The starting design is a 94-residue minibinder set against a bacterial protein with an HxlR-type helix-turn-helix domain.

Starting design: SLRARAMRVADRKAQKVIKNLPKFKTDKEILDAIREALEETVKETGIEVSEKTLNKIMKFIAEDFDAVKDEGPLDDLVLFLVFLGITEILAANQ

Target: MSHIRLCPAIAFNQILGGRYKLHILCVLFDGPHRYGQIGRSLLHGGLGGPITPRILSRELRQLEERRLVDRKAYPVVPRKVEYSLTGRGRALVPILAEIIRWGASGAHEEILGIA

Here is the predicted structure of the unmutated complex.
Amino acid sequence: MSHIRLCPAIAFNQILGGRYKLHILCVLFDGPHRYGQIGRSLLHGGLGGPITPRILSRELRQLEERRLVDRKAYPVVPRKVEYSLTGRGRALVPILAEIIRWGASGAHEEILGIA
Amino acid sequence: SLRARAMRVADRKAQKVIKNLPKFKTDKEILDAIREALEETVKETGIEVSEKTLNKIMKFIAEDFDAVKDEGPLDDLVLFLVFLGITEILAANQ
């Protein structure tokens, strides 16, 4: 495994695949967000219906483990926790922005057969 | 829109639950407060929900609450669960 060079497109799918990871990164483009704010933004998430707290927590943990998202707990009362893109996560922003621009004409919906 | 209005009312009701979080002693008290916030939201907005449907939604909310309650601030979790509950209620009316 450690001596195999993976195609970047295959690695991208393995790193960011699934229903919500890319959307979470998009939510974080403009700065830190609290858990509830991320969840609210994903209530219309994808073809599988609204995200649940259990799924959101799992997705955020995986993104944090992959060092794409930072979790910061503030020493205040009541407790404040924010999620933000790491430098590594922010390096993906230009790629995700191109995906959004490609979809601006509705091409993604035409391909999925929902346009 | 009804959804936009429902979410604004739900936000207000969730904030009341969040303000009272320090005084709740048990998870049941928090979950009962979430249920009440959902009930008040649907009453204020004219959304219909059966007792059977609300009980089913509250069962899922309780399971999710129990699974993640220790992972972050309760105020964020409460807000998300109230919004999720209203989203599920609106979906049940489709």

The binder's helix 4 supplies most of the interface. Its Phe80 nestles among target residues including Tyr35, Leu43 and Pro53, while its Leu77, Leu81 and Leu84 gather around that same proline. Nearby, the binder's Asp64, Glu71, Asp75 and Asp76 form salt bridges with target arginines. All structures and binding effects here are computed, not measured.

## Variant 1: R3S

How does R3S alter the way the binder recognises the target? Predicted recognition is essentially unchanged. Arg3, in binder helix 1, rests against target His44 and hydrogen-bonds to it, whereas serine makes no lasting contact. That interaction appears dispensable, and the starting design remains the incumbent, the best design so far.

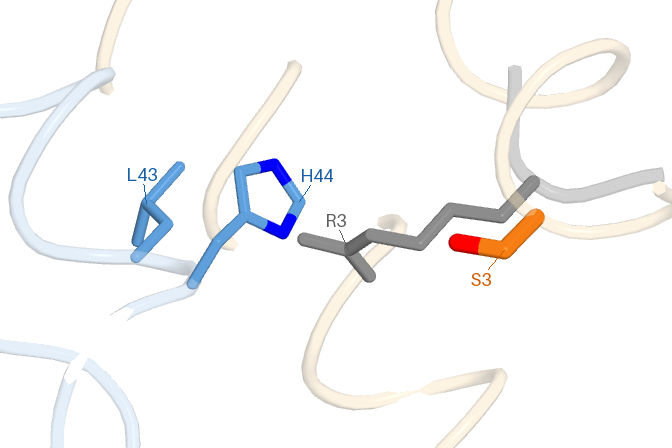
R3S near target Leu43 and His44, with the old side chain gray, the new one orange and target residues blue. Each close-up shows one of several predicted models, with close polar atoms joined by dashes; some don't hold up in repeat predictions, and the text doesn't count them.

## Variant 2: L81K

Would L81K count as an affinity-maturing substitution? No, it erodes predicted affinity. Leu81 in binder helix 4 lies against target Pro53, and the lysine variant cannot be placed reliably. A charge is probably unwelcome in this nonpolar patch, and leucine stays.

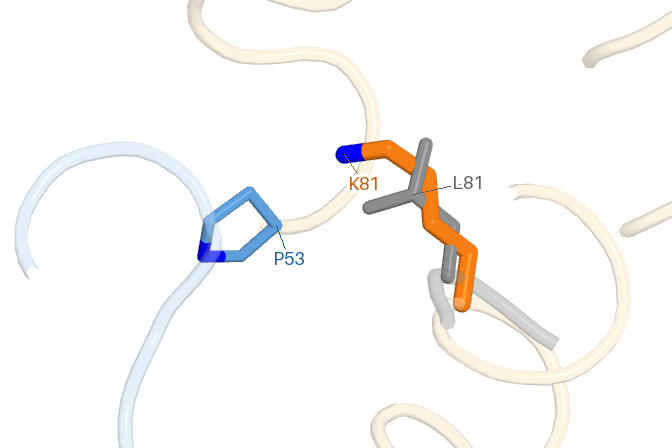
L81K beside target Pro53.

## Variant 3: L79N

Would the L79N variant bind more weakly than the incumbent, or more strongly? More strongly, by prediction. Leu79 in binder helix 4 has no persistent target contact, while asparagine grazes target Gly36 and Arg40. Binder Ala67 also settles against target Arg54. A compact polar group may suit the arginine's surroundings better, though such light contact is thin evidence. L79N is carried forward.

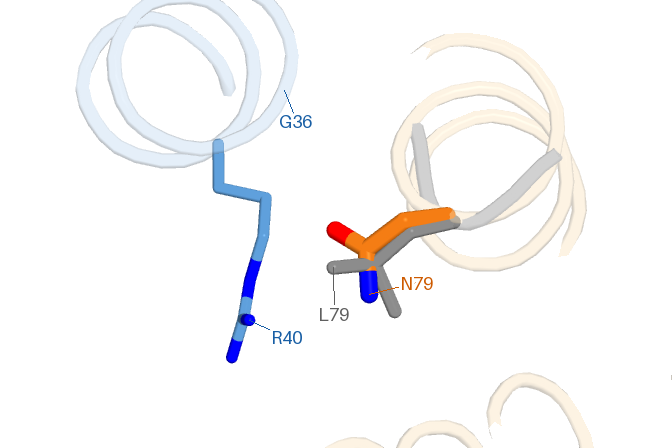
L79N with target Gly36 and Arg40.

## Variant 4: F83D

How does F83D affect the thermodynamic favourability of binding? Computed favourability goes down. Phe83 in binder helix 4 leans on target Arg40, and aspartate turns this into a salt bridge. Some contacts form elsewhere, but binder Glu71 loses its links to target Ser57 and Arg61, and binder Ala67 leaves target Arg54. These losses may outweigh the new charge pair, and the incumbent stands.

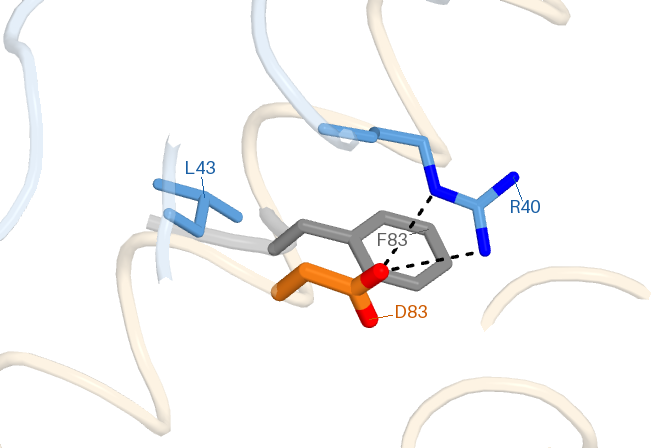
F83D near target Arg40 and Leu43.

## Variant 5: G72V

What does G72V do to recognition of the target? Modelled recognition improves. Gly72, in the binder loop before helix 4, only brushes target Arg71 and Arg79. Valine supplies a nonpolar side chain that meets target Tyr35, which plausibly more than repays the lost contact between binder Ala67 and target Arg54. G72V joins the incumbent.

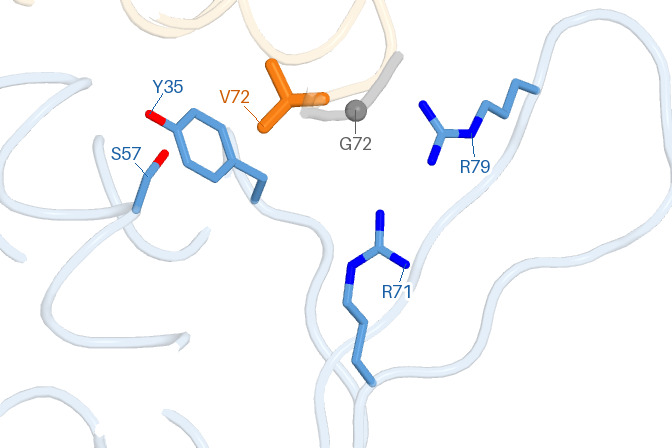
G72V among target Tyr35, Ser57, Arg71 and Arg79.

## Variant 6: D75E

Does D75E mature affinity? No, affinity is predicted to fall. Either acid at this position in binder helix 4 forms a salt bridge with target Arg34, so the contacts do not explain the difference. Aspartate is retained.

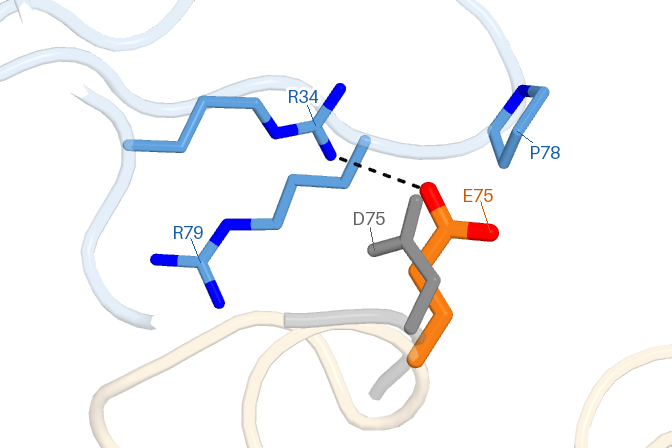
D75E with target Arg34, Pro78 and Arg79.

## Variant 7: P73Y/E88V

Would P73Y/E88V weaken or strengthen binding? Weaker binding is expected. Pro73 in the binder loop fits against target Arg79, Lys80 and Val81, of which tyrosine keeps only Arg79. In helix 4, E88V removes a faint contact with target Pro50. Reduced loop packing is a plausible cause, but the two effects cannot be separated here. Neither substitution is kept.

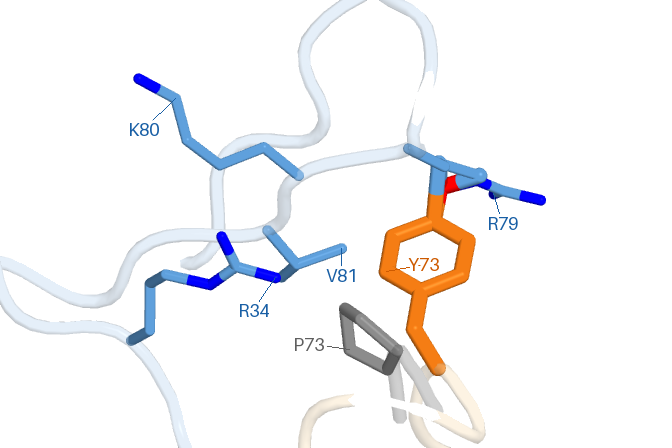
P73Y beside target Arg34, Arg79, Lys80 and Val81.

## Variant 8: N79H

What happens to the favourability of binding with N79H? It drops sharply in the prediction. Binder Asn79 only skims target Arg40, yet the histidine variant has no dependable bound arrangement. Since leucine also fares worse than asparagine, this helix 4 site may prefer a small polar side chain. Asparagine stays.

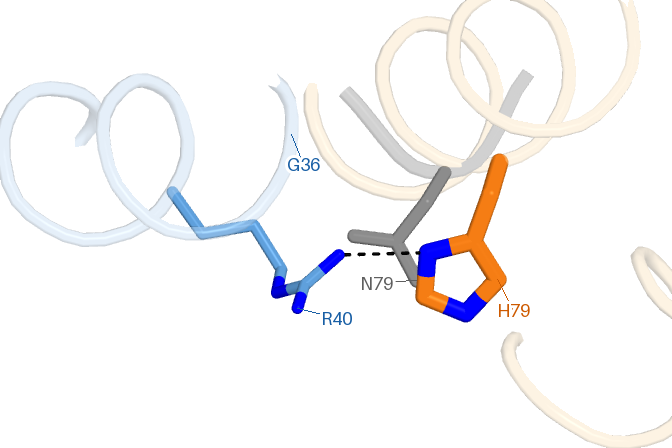
N79H near target Gly36 and Arg40.

## Variant 9: D64T/D75Q

How does D64T/D75Q change recognition? Predicted recognition worsens. In binder helix 3, threonine preserves Asp64's contact with target Pro53, and Val68 gains one with target Arg54. In helix 4, glutamine trades Asp75's salt bridge with target Arg34 for a hydrogen bond to the backbone of target Arg79. The missing charge pair may matter, although neither substitution is tested alone. Both are dropped.

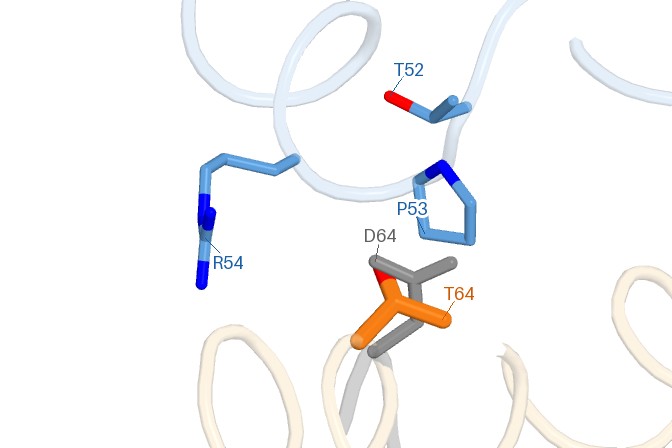
D64T with target Thr52, Pro53 and Arg54.

## Variant 10: D76Y

Is D76Y an affinity-maturing substitution? No, it severely erodes computed affinity. Asp76 in binder helix 4 sits against target Arg34 and Tyr35, pairing with the arginine's charge. The variant's placement is uncertain, but a large neutral ring cannot form that salt bridge and may crowd the site. The incumbent holds.

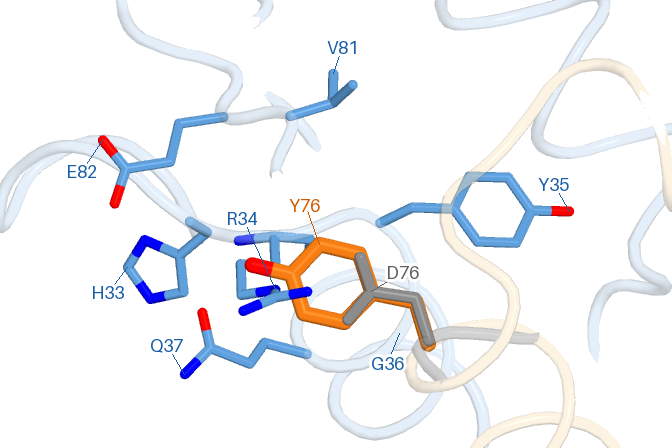
D76Y laid onto the earlier design's pose, near target Arg34, Tyr35, Gly36 and Val81.

## Variant 11: V72I/L81Y

Would V72I/L81Y bind more loosely than the incumbent, or more tightly? More loosely, as modelled. In the binder loop, isoleucine keeps the contact with target Tyr35 and adds a backbone hydrogen bond to target Arg79. In helix 4, Tyr81 still meets target Pro53, and binder Phe60 and Asp64 gain contacts too. These gains leave the decline unexplained, and the pair is set aside.

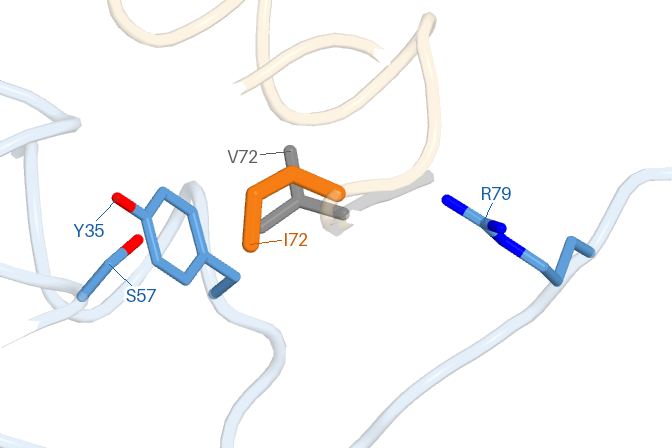
V72I beside target Tyr35, Ser57 and Arg79.

## Variant 12: R3W/F80V

How is the favourability of binding affected by R3W/F80V? It is predicted to rise. Tryptophan in binder helix 1 lies against target His44, which the incumbent's Arg3 hardly reaches. In helix 4, valine covers less of the target than Phe80 does, touching target Tyr35, Gly36 and Pro53. Meanwhile binder Asp64, Ala67 and Val68 gain contacts with target Arg54, so a smaller central residue may let helix 3 settle closer. The credit cannot be divided, and both substitutions are carried forward.

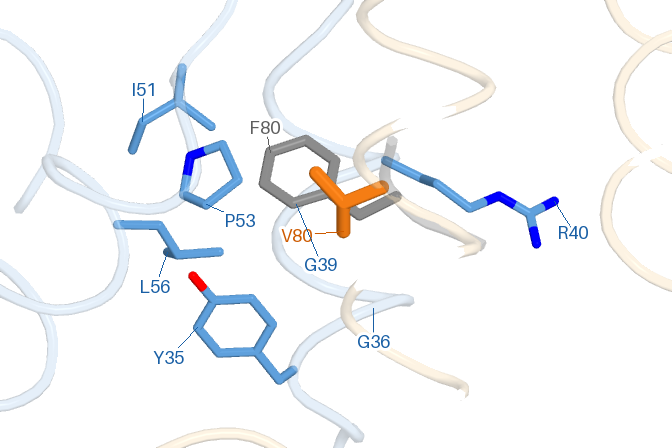
F80V among target residues including Tyr35, Gly36, Gly39 and Pro53.

## Variant 13: P73N/F83V

How does recognition respond to P73N/F83V? It worsens greatly in the prediction. Asparagine in the binder loop hydrogen-bonds to the backbone of target Arg79 but gives up proline's contact with target Val81. In helix 4, Val83 keeps target Leu43 but not Arg40, which instead hydrogen-bonds to binder Asn79. Binder Val80 also parts from target Tyr35. The combined loss of packing may be responsible, and neither substitution is adopted.

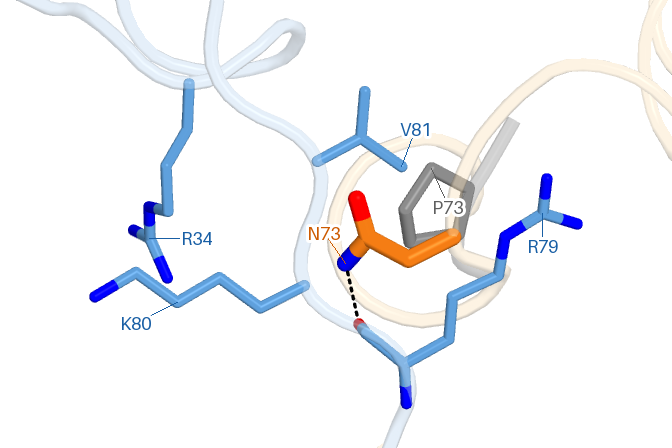
P73N with target Arg34, Arg79, Lys80 and Val81.

## Variant 14: D64E/F83G

Would D64E/F83G be considered affinity-maturing? Yes, computed affinity improves. Glutamate in binder helix 3 keeps aspartate's contacts with target Pro53 and Arg54, salt bridge included. Glycine in helix 4 surrenders most of Phe83's contact with target Arg40 and Leu43, but binder Asn79 gains hydrogen bonds to Arg40, perhaps because the ring is out of the way. Binder Phe60 also reaches target Thr52, while the binder loop loses backbone hydrogen bonds to target Arg71 and Arg79. Both substitutions enter the incumbent, their separate contributions unknown.

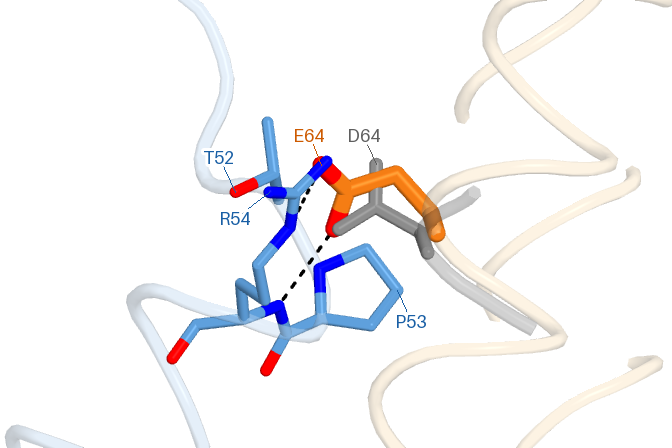
D64E near target Thr52, Pro53 and Arg54.

## Variant 15: V68R/D76T

Would V68R/D76T give weaker or stronger binding than the incumbent? Much weaker binding is predicted, with no trustworthy placement. Val68 in binder helix 3 touches target Pro53 and Arg54, so an arginine there could face charge repulsion. In helix 4, threonine removes the carboxylate of Asp76, a residue that pairs with target Arg34 and hydrogen-bonds to the backbone of target Gly36. Either could contribute, and neither is kept.

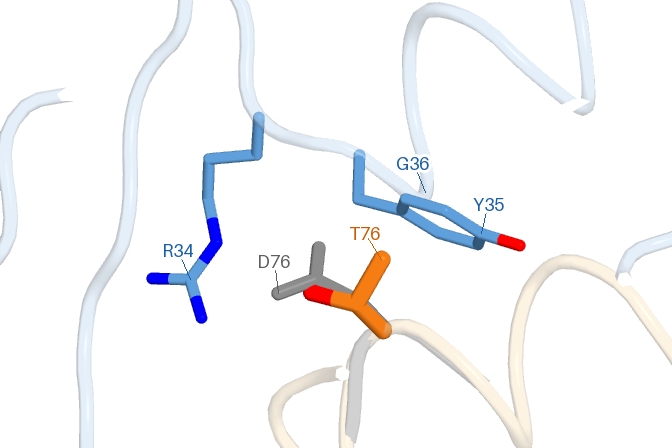
D76T laid onto the earlier design's pose, with target Arg34, Tyr35 and Gly36.

## Variant 16: E88G

How does E88G bear on the favourability of binding? Modelled favourability is about the same. Glu88 in binder helix 4 scarcely reaches target Pro50, so glycine seems to have little to lose. The incumbent keeps glutamate.

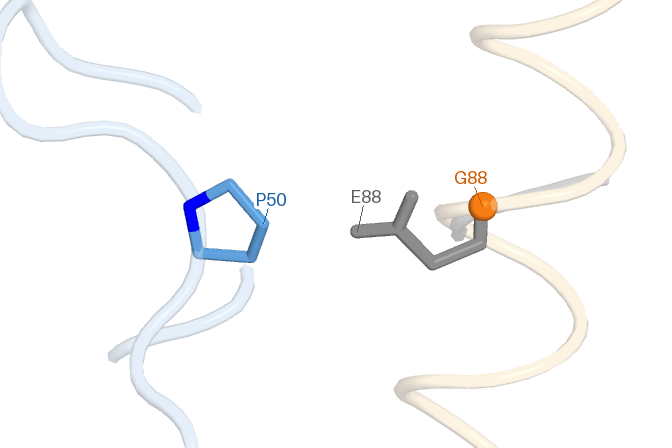
E88G beside target Pro50.

## Variant 17: V68E

How does V68E alter recognition? Predicted recognition is roughly unchanged. Glutamate in binder helix 3 maintains valine's contacts with target Pro53 and Arg54 and adds a hydrogen bond to target Ser57. The cost of stripping water from the acid may cancel that gain. Valine stays.

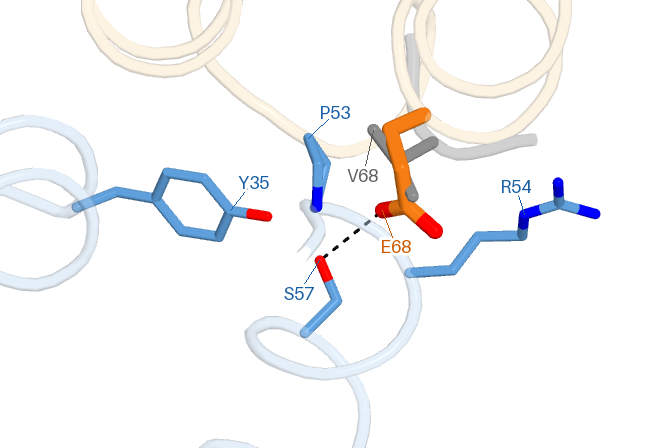
V68E among target Tyr35, Pro53, Arg54 and Ser57.

## The resulting design

The best design overall is variant 14, carrying R3W/D64E/G72V/L79N/F80V/F83G. It is predicted to bind far better than the start, and its interface is modelled with confidence.

Final design: SLWARAMRVADRKAQKVIKNLPKFKTDKEILDAIREALEETVKETGIEVSEKTLNKIMKFIAEEFDAVKDEVPLDDLVNVLVGLGITEILAANQ

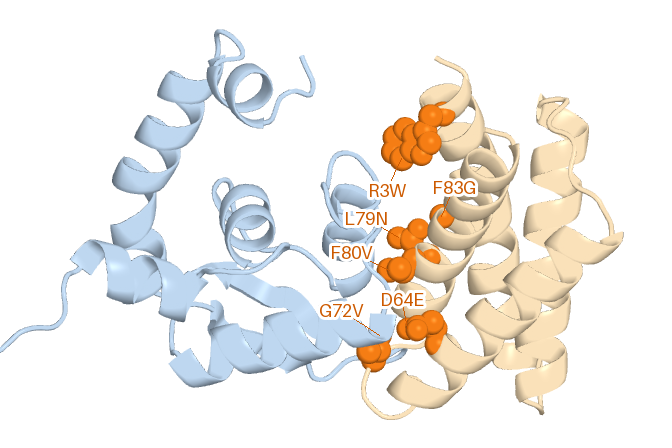
The final complex, with the target pale blue, the binder pale orange and side chains that differ from the start as orange spheres.

## What this target wants

The predictions favour a nonpolar centre bordered by acids. Binder Val68, Leu77, Val80 and Leu81 surround target Pro53, and binder Leu84 covers target Leu43 and Pro50. At the border, binder Glu64 pairs with target Arg54, binder Glu71 with target Arg61, and binder Asp75 and Asp76 with target Arg34.

In the binder loop, they favour valine at 72 against target Tyr35 and proline at 73 against target Arg79 and Val81. Facing target Arg40, asparagine is the preferred residue at binder position 79. Binder Trp3 with Val80, and Glu64 with Gly83, are supported only as pairs, while positions 68 and 88 tolerate glutamate and glycine respectively.

The predictions disfavour glutamate at binder position 75, aspartate at 83, lysine at 81 and especially tyrosine at 76 or histidine at 79. Both variants that replace binder Pro73 also decline, though each carries a second substitution. An added salt bridge or hydrogen bond does not by itself improve predicted binding, so each is best weighed against the contacts it displaces.